# Substitutions in a Nanobody Against a Bacterial DNA-Binding Protein

The target was a DNA-binding protein from Pseudomonadota: MSAKKDDSLDLCSIKTFAEMSGVSVEEAINWADSGAIPSMKLADFRMVNLARLRDDLLKGKTEFQPGDYSHV

The starting nanobody, numbered sequentially rather than by an antibody scheme, was: QVQLQESGGGLVQPGGSLRLSCAASGFTISKRFMNWVRQAPEKGLEWVSAIFGPEGTTYYKDSVKGRFTVSRDNAKNTLYLQMNSLKPEDAAQYYCAKPGPDGGRMVFYRGQGTQVTVSS

Predicted starting complex, target first:
């Protein structure tokens, strides 16, 4: 069982998230800045926490408001 | 213009099967984060399944895992939900959905939906 080769599925850049969501990079940046999506810093890079997003979807979250994720 | 059009709902017996379709226009569904959500009377929207990323990785709510299969046909720009072993609790209006902006929020943009009824 390989658990390591697809780490991009747990984190992705904001640019990649914009492509996956079909929105502009500006919109995805606004989501991360406001805390509407879960983001984190990895060294000097800002990433979307896809694992947390998927976990919250599994728990029933279907709308994502500014401030839902207080740590941008 | 982005549009999503769900179809394939209907009335089935418990244990029956349906295949839902979602035709997308105005964007391509390949490599996108595409979802199925549902809404039963007296309940809010419930996330059901997703197909995610260029590899087409699928995710399911625990209560439908093993019974439902999400898939996509990129040539037809269409998302599918194969529903087997249907239960009365699966009865709902089903929507396909993608993330989109709404006044600073991220919401699931969805079509008009298609009704699934599971009769006793």
């Amino acid at each position: 069982m390989s658990a390591k080769k697809d780490d991009s599925l747990d984190l992705c850049s904001i640019k990649t998230f914009a492509e996956m969501s079909g929105v502009s990079v500006e919109e995805a940046i606004n989501w991360a800045d406001s805390g509407a999506i879960p983001s984190m810093k990895l060294a000097d890079f800002r990433m979307v926490n896809l694992a947390r997003l998927r976990d919250d979807l599994l728990k029933g979250k279907t709308e994502f408001q500014p401030g839902d994720y207080s740590h941008v | 213009q982005v549009q999503l059009q769900e179809s394939g709902g209907g009335l089935v017996q418990p244990g029956g099967s349906l295949r839902l379709s979602c035709a997308a226009s105005g964007f391509t569904i390949s490599k996108r984060f595409m979802n199925w959500v549902r809404q039963a009377p007296e309940k809010g929207l419930e996330w059901v399944s997703a197909i995610f990323g260029p590899e087409g990785t699928t995710y399911y709510k625990d209560s439908v895992k093993g019974r439902f299969t999400v898939s996509r046909d990129n040539a037809k720009n269409t998302l599918y939900l194969q529903m087997n072993s249907l239960k009365p609790e699966d009865a709902a209006q089903y929507y396909c959905a993608k993330p989109g902006p709404d006044g600073g929020r991220m919401v699931f943009y969805r079509g008009q939906g298609t009704q699934v009824t599971v009769s006793s």

All structures and changes in binding described here were computed, and none was measured.

## The CDR loops around target Met20 and Ser21

With the starting design as the baseline, F52D/P99S sharply lowered predicted affinity. In CDR2, Phe52 had rested against target Leu9, Met20 and Leu50, while Pro99 in CDR3 had met target Ser21. The candidate could not be placed reliably on the target. A carboxylate among nonpolar side chains was a plausible cause, although the loss of the rigid proline may also have mattered.

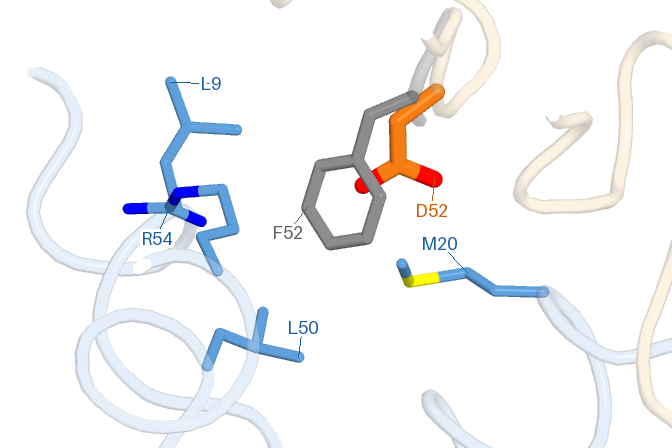
F52D laid onto the earlier pose near target Leu9, Met20, Leu50 and Arg54, with the old side chain gray, the new one orange and target residues blue. Dashes in these pictures mark polar contacts in a single prediction; the text goes by what most predictions agree on, which may be fewer bonds.

Taken on its own, F33I appeared to favor binding in the model. Phe33 in CDR1 had contacted target Met20 and Leu57. Isoleucine kept a backbone hydrogen bond to Met20 and packed against target Phe17 and Met20, suggesting that a compact, branched side chain fitted this nonpolar patch better than a ring. Although binder Leu45 and Phe52 lost contacts, the candidate became the baseline.

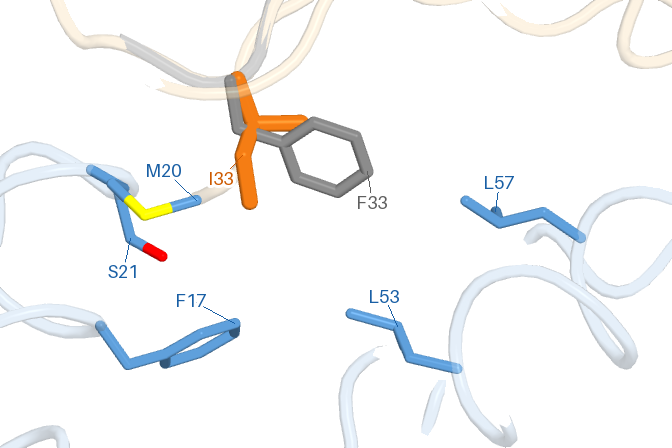
F33I among target Phe17, Met20, Ser21, Leu53 and Leu57.

The next candidate carried P99Y, and relative to the baseline its predicted affinity was lowered. Position 99 exchanged its contact with target Ser21 for one with Phe64, and the nanobody shifted. Some contacts formed elsewhere, but binder Arg32 lost its hydrogen bond to target Glu19, and binder Trp47 and Tyr59 changed partners. In this setting, the large ring apparently could not fit without disturbing the interface.

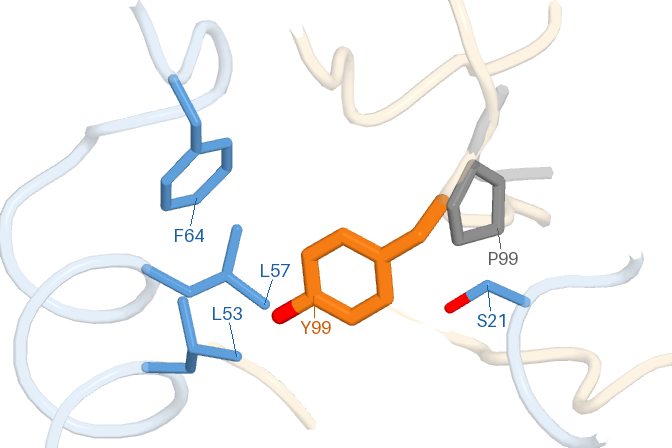
P99Y with target Ser21, Leu53, Leu57 and Phe64.

## CDR3 near target Trp31, and the flanking loops

G100Q/G104N, when placed in the baseline, shifted predicted binding unfavorably. Both CDR3 glycines had only grazed the target, Gly100 at target Val23 and Trp31, and Gly104 at target Trp31, Ser34, Ala36 and Pro66. The new amides found no firm partners, and Gln100 no longer reached Val23. These small differences did not explain the decline.

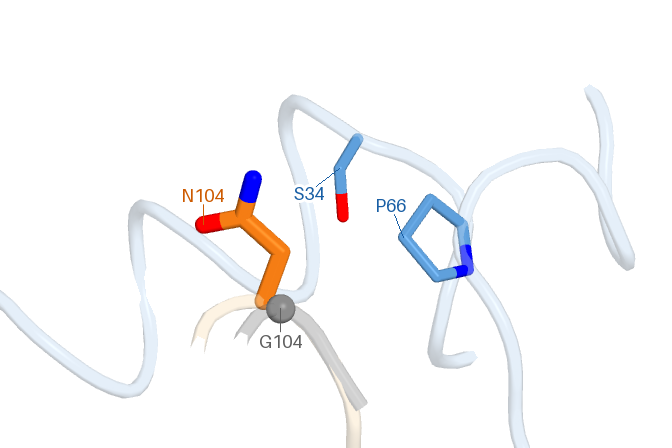
G104N beside target Ser34 and Pro66.

Carrying Y59D/R105M, the nanobody was predicted to be a much weaker binder than the baseline. Tyr59 in CDR2 had both packed against and hydrogen-bonded to target Arg54. Arg105 in CDR3 had lain against target Gln65, with a backbone hydrogen bond to target Trp31. No dependable complex emerged, so any attraction between the new aspartate and Arg54 presumably failed to repay what the pair removed.

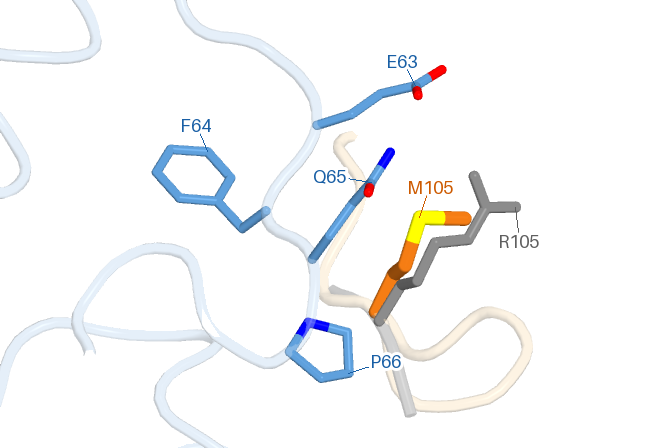
R105M with target Glu63, Phe64, Gln65 and Pro66.

The R32L/G100A candidate was expected to bind more avidly than the baseline, and both substitutions were carried forward. In CDR1, Arg32 had hydrogen-bonded to the backbone of target Glu19 and contacted Met20 and Gly22, whereas leucine kept only Met20. Ala100, like glycine, just brushed target Val23 and Trp31. Leucine may have been cheaper to desolvate beside a methionine, or alanine may have steadied CDR3, but their effects could not be separated.

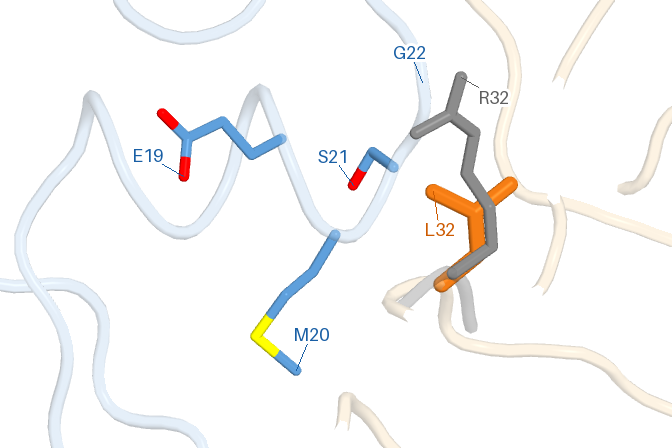
R32L beside target Glu19, Met20, Ser21 and Gly22.

Against this new baseline, F52I/R105F lowered predicted affinity. Position 52 traded target Leu57 for Met20. Phe105 preserved the backbone hydrogen bond to target Trp31 and spread across Glu63, Phe64, Gln65 and Pro66, while binder Met106 gained target Leu53. Broader contact thus brought no net benefit, perhaps because a partly polar stretch containing a glutamate suited arginine better than a nonpolar ring.

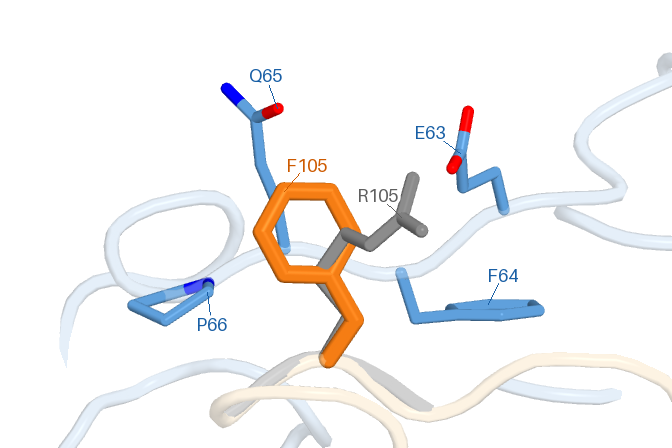
R105F alongside target Glu63, Phe64, Gln65 and Pro66.

Taken as a pair, T28S/P99D appeared to disfavor modelled binding strongly. Thr28 in CDR1 had made no consistent contact, whereas Pro99 had sat against target Ser21. The candidate had no trustworthy bound arrangement to inspect. Aspartate was the likelier cause, since a charge is costly to strip of water at an interface, but it was not tested alone.

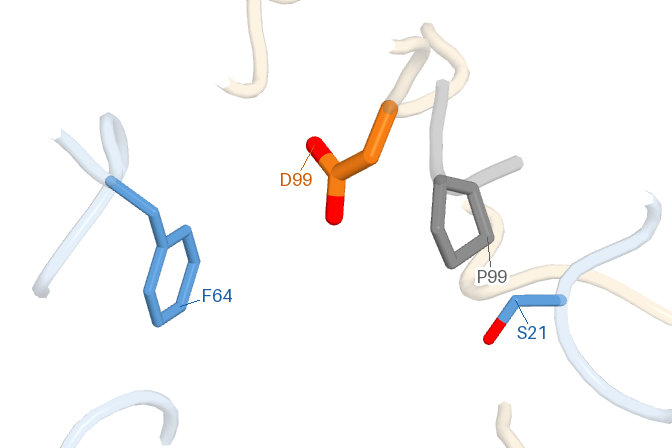
P99D near target Ser21 and Phe64.

Another candidate combined L32F/P101K, and its computed affinity fell below the baseline. Phe32 extended the contact with target Met20 to Ser21 and Gly22. In CDR3, Pro101 had packed against target Glu27 and Trp31, but lysine retained only Glu27 and formed no salt bridge. Proline often stacks well on tryptophan, so losing that pairing may have outweighed anything gained in CDR1.

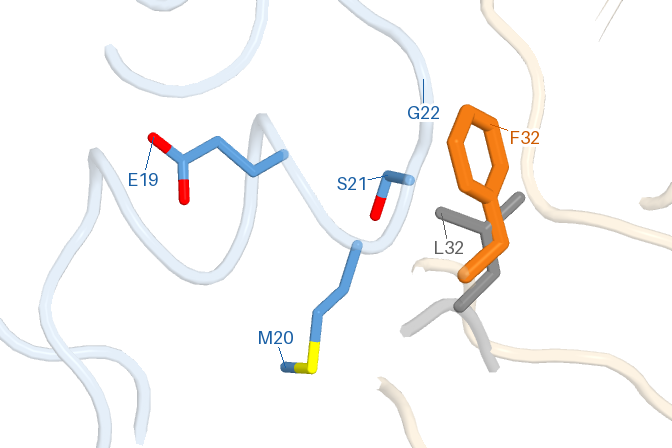
L32F with target Glu19, Met20, Ser21 and Gly22.

K98L/G104A, when introduced into the baseline, shifted predicted binding very unfavorably. Lys98 in CDR3 had donated a hydrogen bond to the backbone of target Ser21, while Gly104 had only skimmed the surface near target Pro66. The model no longer settled on a binding mode. A leucine side chain cannot donate such a bond, which made position 98 the more probable source of the loss.

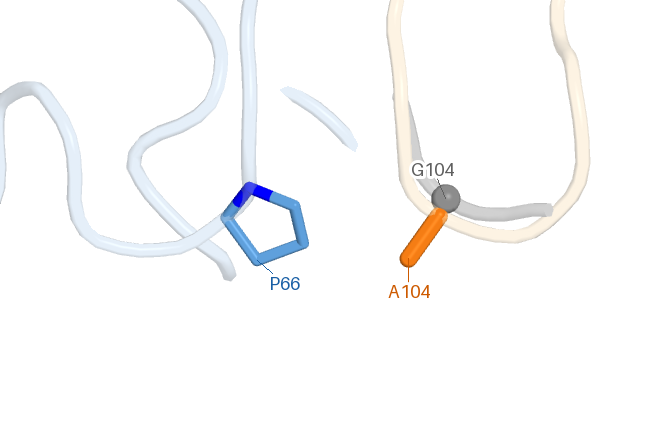
G104A next to target Pro66.

Carrying R105G alone, the nanobody was predicted to be a weaker binder than the baseline. The backbone hydrogen bond to target Trp31 survived, but the packing against target Gln65 disappeared. The arginine therefore seemed to contribute something of its own, whether through that contact, its charge or a backbone less flexible than that of glycine.

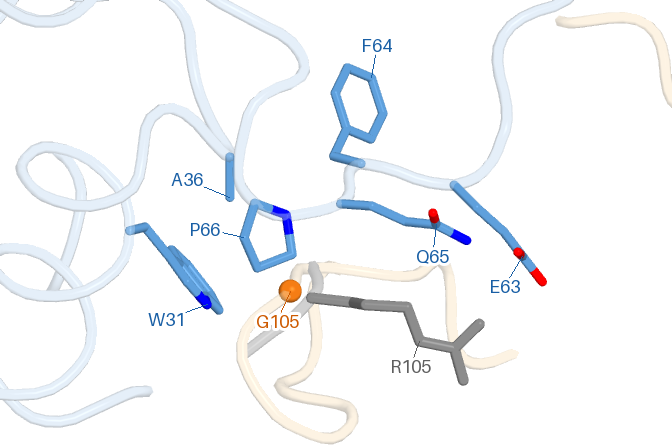
R105G with target Trp31, Ala36 and Glu63 through Pro66.

## The base of CDR3 and its surroundings

The G53A/P99Y candidate was expected to bind far more avidly than the baseline, and it became the new baseline. Ala53 in CDR2 remained at the fringe of target Met20, as glycine had been. Tyr99 replaced the packing of proline on target Ser21 with light contact to Ser21, Val23, Leu53 and Leu57, and binder Leu32 gained target Ser21 and Gly22.

These contacts hardly accounted for so large a gain. P99Y alone had been unfavorable before Leu32, Ala53 and Ala100 were present. Either those residues helped to accommodate the ring or Ala53 supplied the benefit itself, and no candidate distinguished the two explanations.

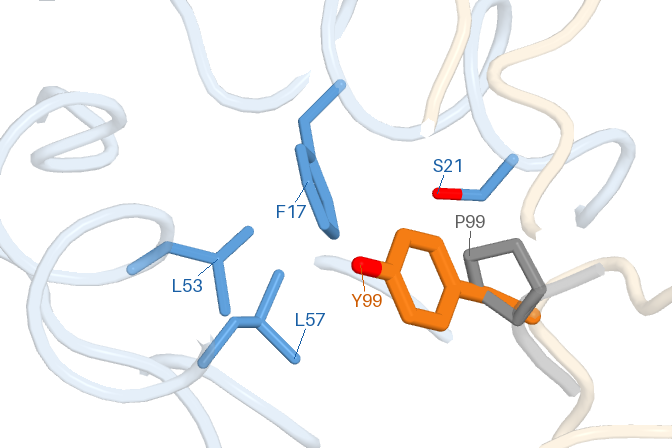
P99Y among target Phe17, Ser21, Leu53 and Leu57.

With that design as the baseline, Y99T/A100M lowered predicted affinity. Thr99 formed a hydrogen bond to target Ser21 but gave up the tyrosine's loose reach toward Val23, Leu53 and Leu57. Met100 only grazed target Trp31, and binder Phe108 gained target Leu57. The new contacts apparently did not compensate for less bulk at position 99, more bulk at position 100, or both.

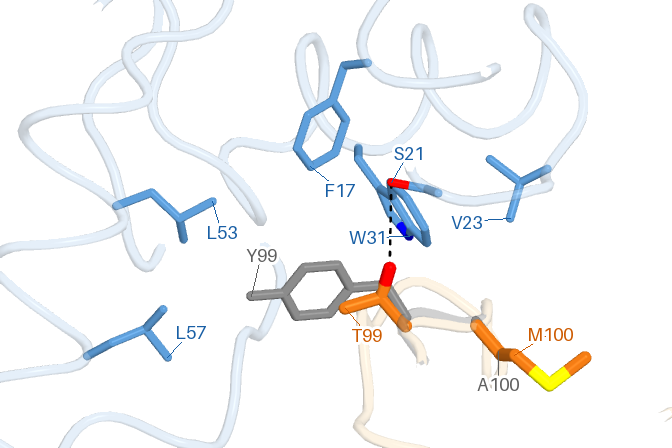
Y99T/A100M with target Phe17, Ser21, Val23, Trp31, Leu53 and Leu57.

Taken on its own, K98N appeared to disfavor binding severely in the model. With the lysine that had bonded to the backbone of target Ser21 replaced, no credible complex was obtained. Asparagine can also donate hydrogen bonds, but it is shorter and uncharged. Together with the earlier leucine candidate, this suggested that the site required the reach or charge of lysine.

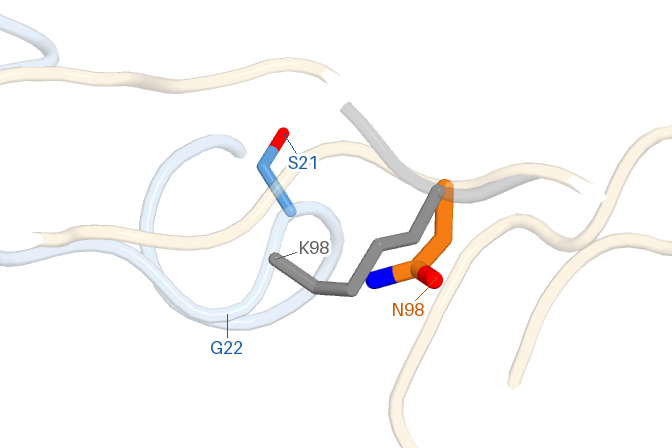
K98N laid onto the earlier pose beside target Ser21 and Gly22.

## The face near target Phe64 and the interface rim

For G104P/M106L, predicted affinity was neither appreciably raised nor lowered, and the baseline was retained. Pro104 turned the glancing contacts of glycine into packing against target Pro66 and a backbone hydrogen bond to Ser34. Leu106 kept the methionine's contacts with target Phe17, Trp31 and Phe64, including the backbone bond to Phe64, but lost Ile37. Binder Tyr99 settled against target Phe17 and Ser21. Gains and losses may have cancelled.

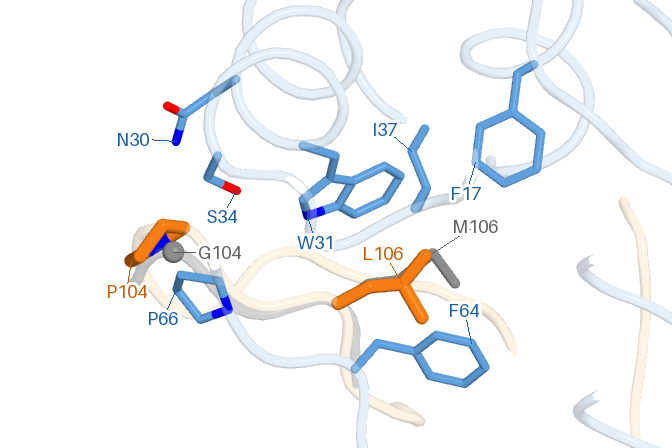
G104P/M106L with target Phe17, Trp31, Ser34, Ile37, Phe64 and Pro66.

K31R/G104R, when placed in the baseline, left predicted binding about where it was and was not adopted. Arg31 in CDR1 stayed at the edge of target Glu19 and Met20, as lysine had, while Arg104 lay against target Pro66. Tolerance of so large a replacement for glycine suggested that position 104 had open space beside it.

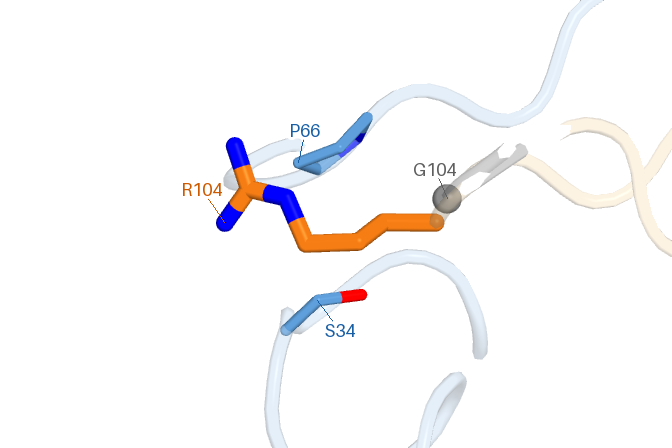
G104R near target Ser34 and Pro66.

Carrying Y99V/F108H, the nanobody was predicted to be a far weaker binder than the baseline. Tyr99 had lightly contacted target Ser21 and nearby nonpolar residues, and Phe108 in CDR3 had leaned on target Thr62. The candidate's position on the target was uncertain. Shrinking one aromatic residue while making the other more polar may have removed too much nonpolar surface.

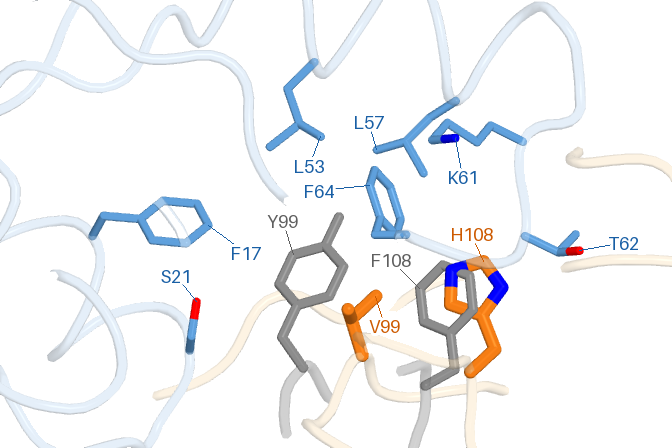
Y99V/F108H with target Phe17, Ser21, Leu53, Leu57, Thr62 and Phe64.

The K31R candidate was expected to bind much as the baseline did, and it was not carried forward. Both lysine and arginine made only marginal contact with target Glu19 and Met20, consistent with a conservative exchange at the rim. This also implied that G104R had been roughly neutral in the earlier pair.

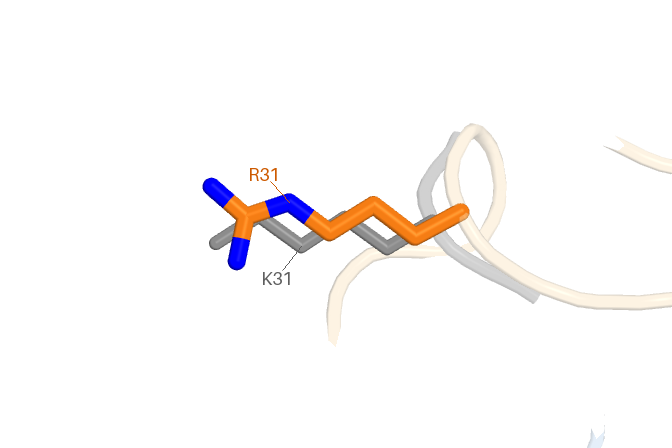
K31R, with no target residue close enough to be drawn.

## What the target favors in a binder

The best design overall carried R32L/F33I/G53A/P99Y/G100A. Its interface was modelled with confidence, and it was predicted to bind far better than the starting nanobody.

Its sequence was: QVQLQESGGGLVQPGGSLRLSCAASGFTISKLIMNWVRQAPEKGLEWVSAIFAPEGTTYYKDSVKGRFTVSRDNAKNTLYLQMNSLKPEDAAQYYCAKYAPDGGRMVFYRGQGTQVTVSS

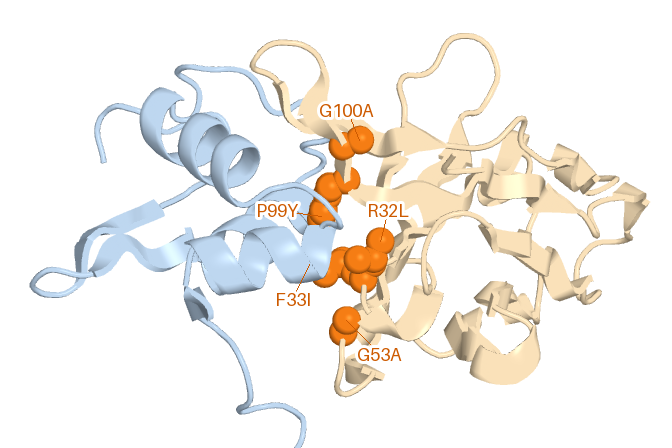
The whole final complex, with the target pale blue, the binder pale orange and side chains that differ from the start as orange spheres.

Around target Met20 and Ser21, the predictions favored aliphatic packing combined with hydrogen bonds to the target backbone. Binder Ile33 and Lys98 had the clearest support, each from a single substitution, while Leu32 was supported only as part of a pair. Binder Trp47, Phe52 and Tyr59 supplied aromatic surfaces against the target helix bearing Arg54, Leu57 and Leu58.

In CDR3, the favored arrangement placed Pro101 against target Trp31, Arg105 along target Gln65 and Phe108 on target Thr62. A nonpolar residue at 106, methionine or possibly leucine, sat among target Phe17, Trp31 and Phe64. Binder Tyr99 was favored only in the company of Leu32 and the small alanines at 53 and 100. Positions 31 and 104 allowed some variation.

The predictions argued most directly against replacing binder Lys98 or removing the side chain of Arg105. With less certainty, because the substitutions came in pairs, they also disfavored aspartate at 52, 59 or 99, long side chains at 100, lysine at 101 and histidine at 108. Additional contacts alone were no reliable guide to better predicted binding.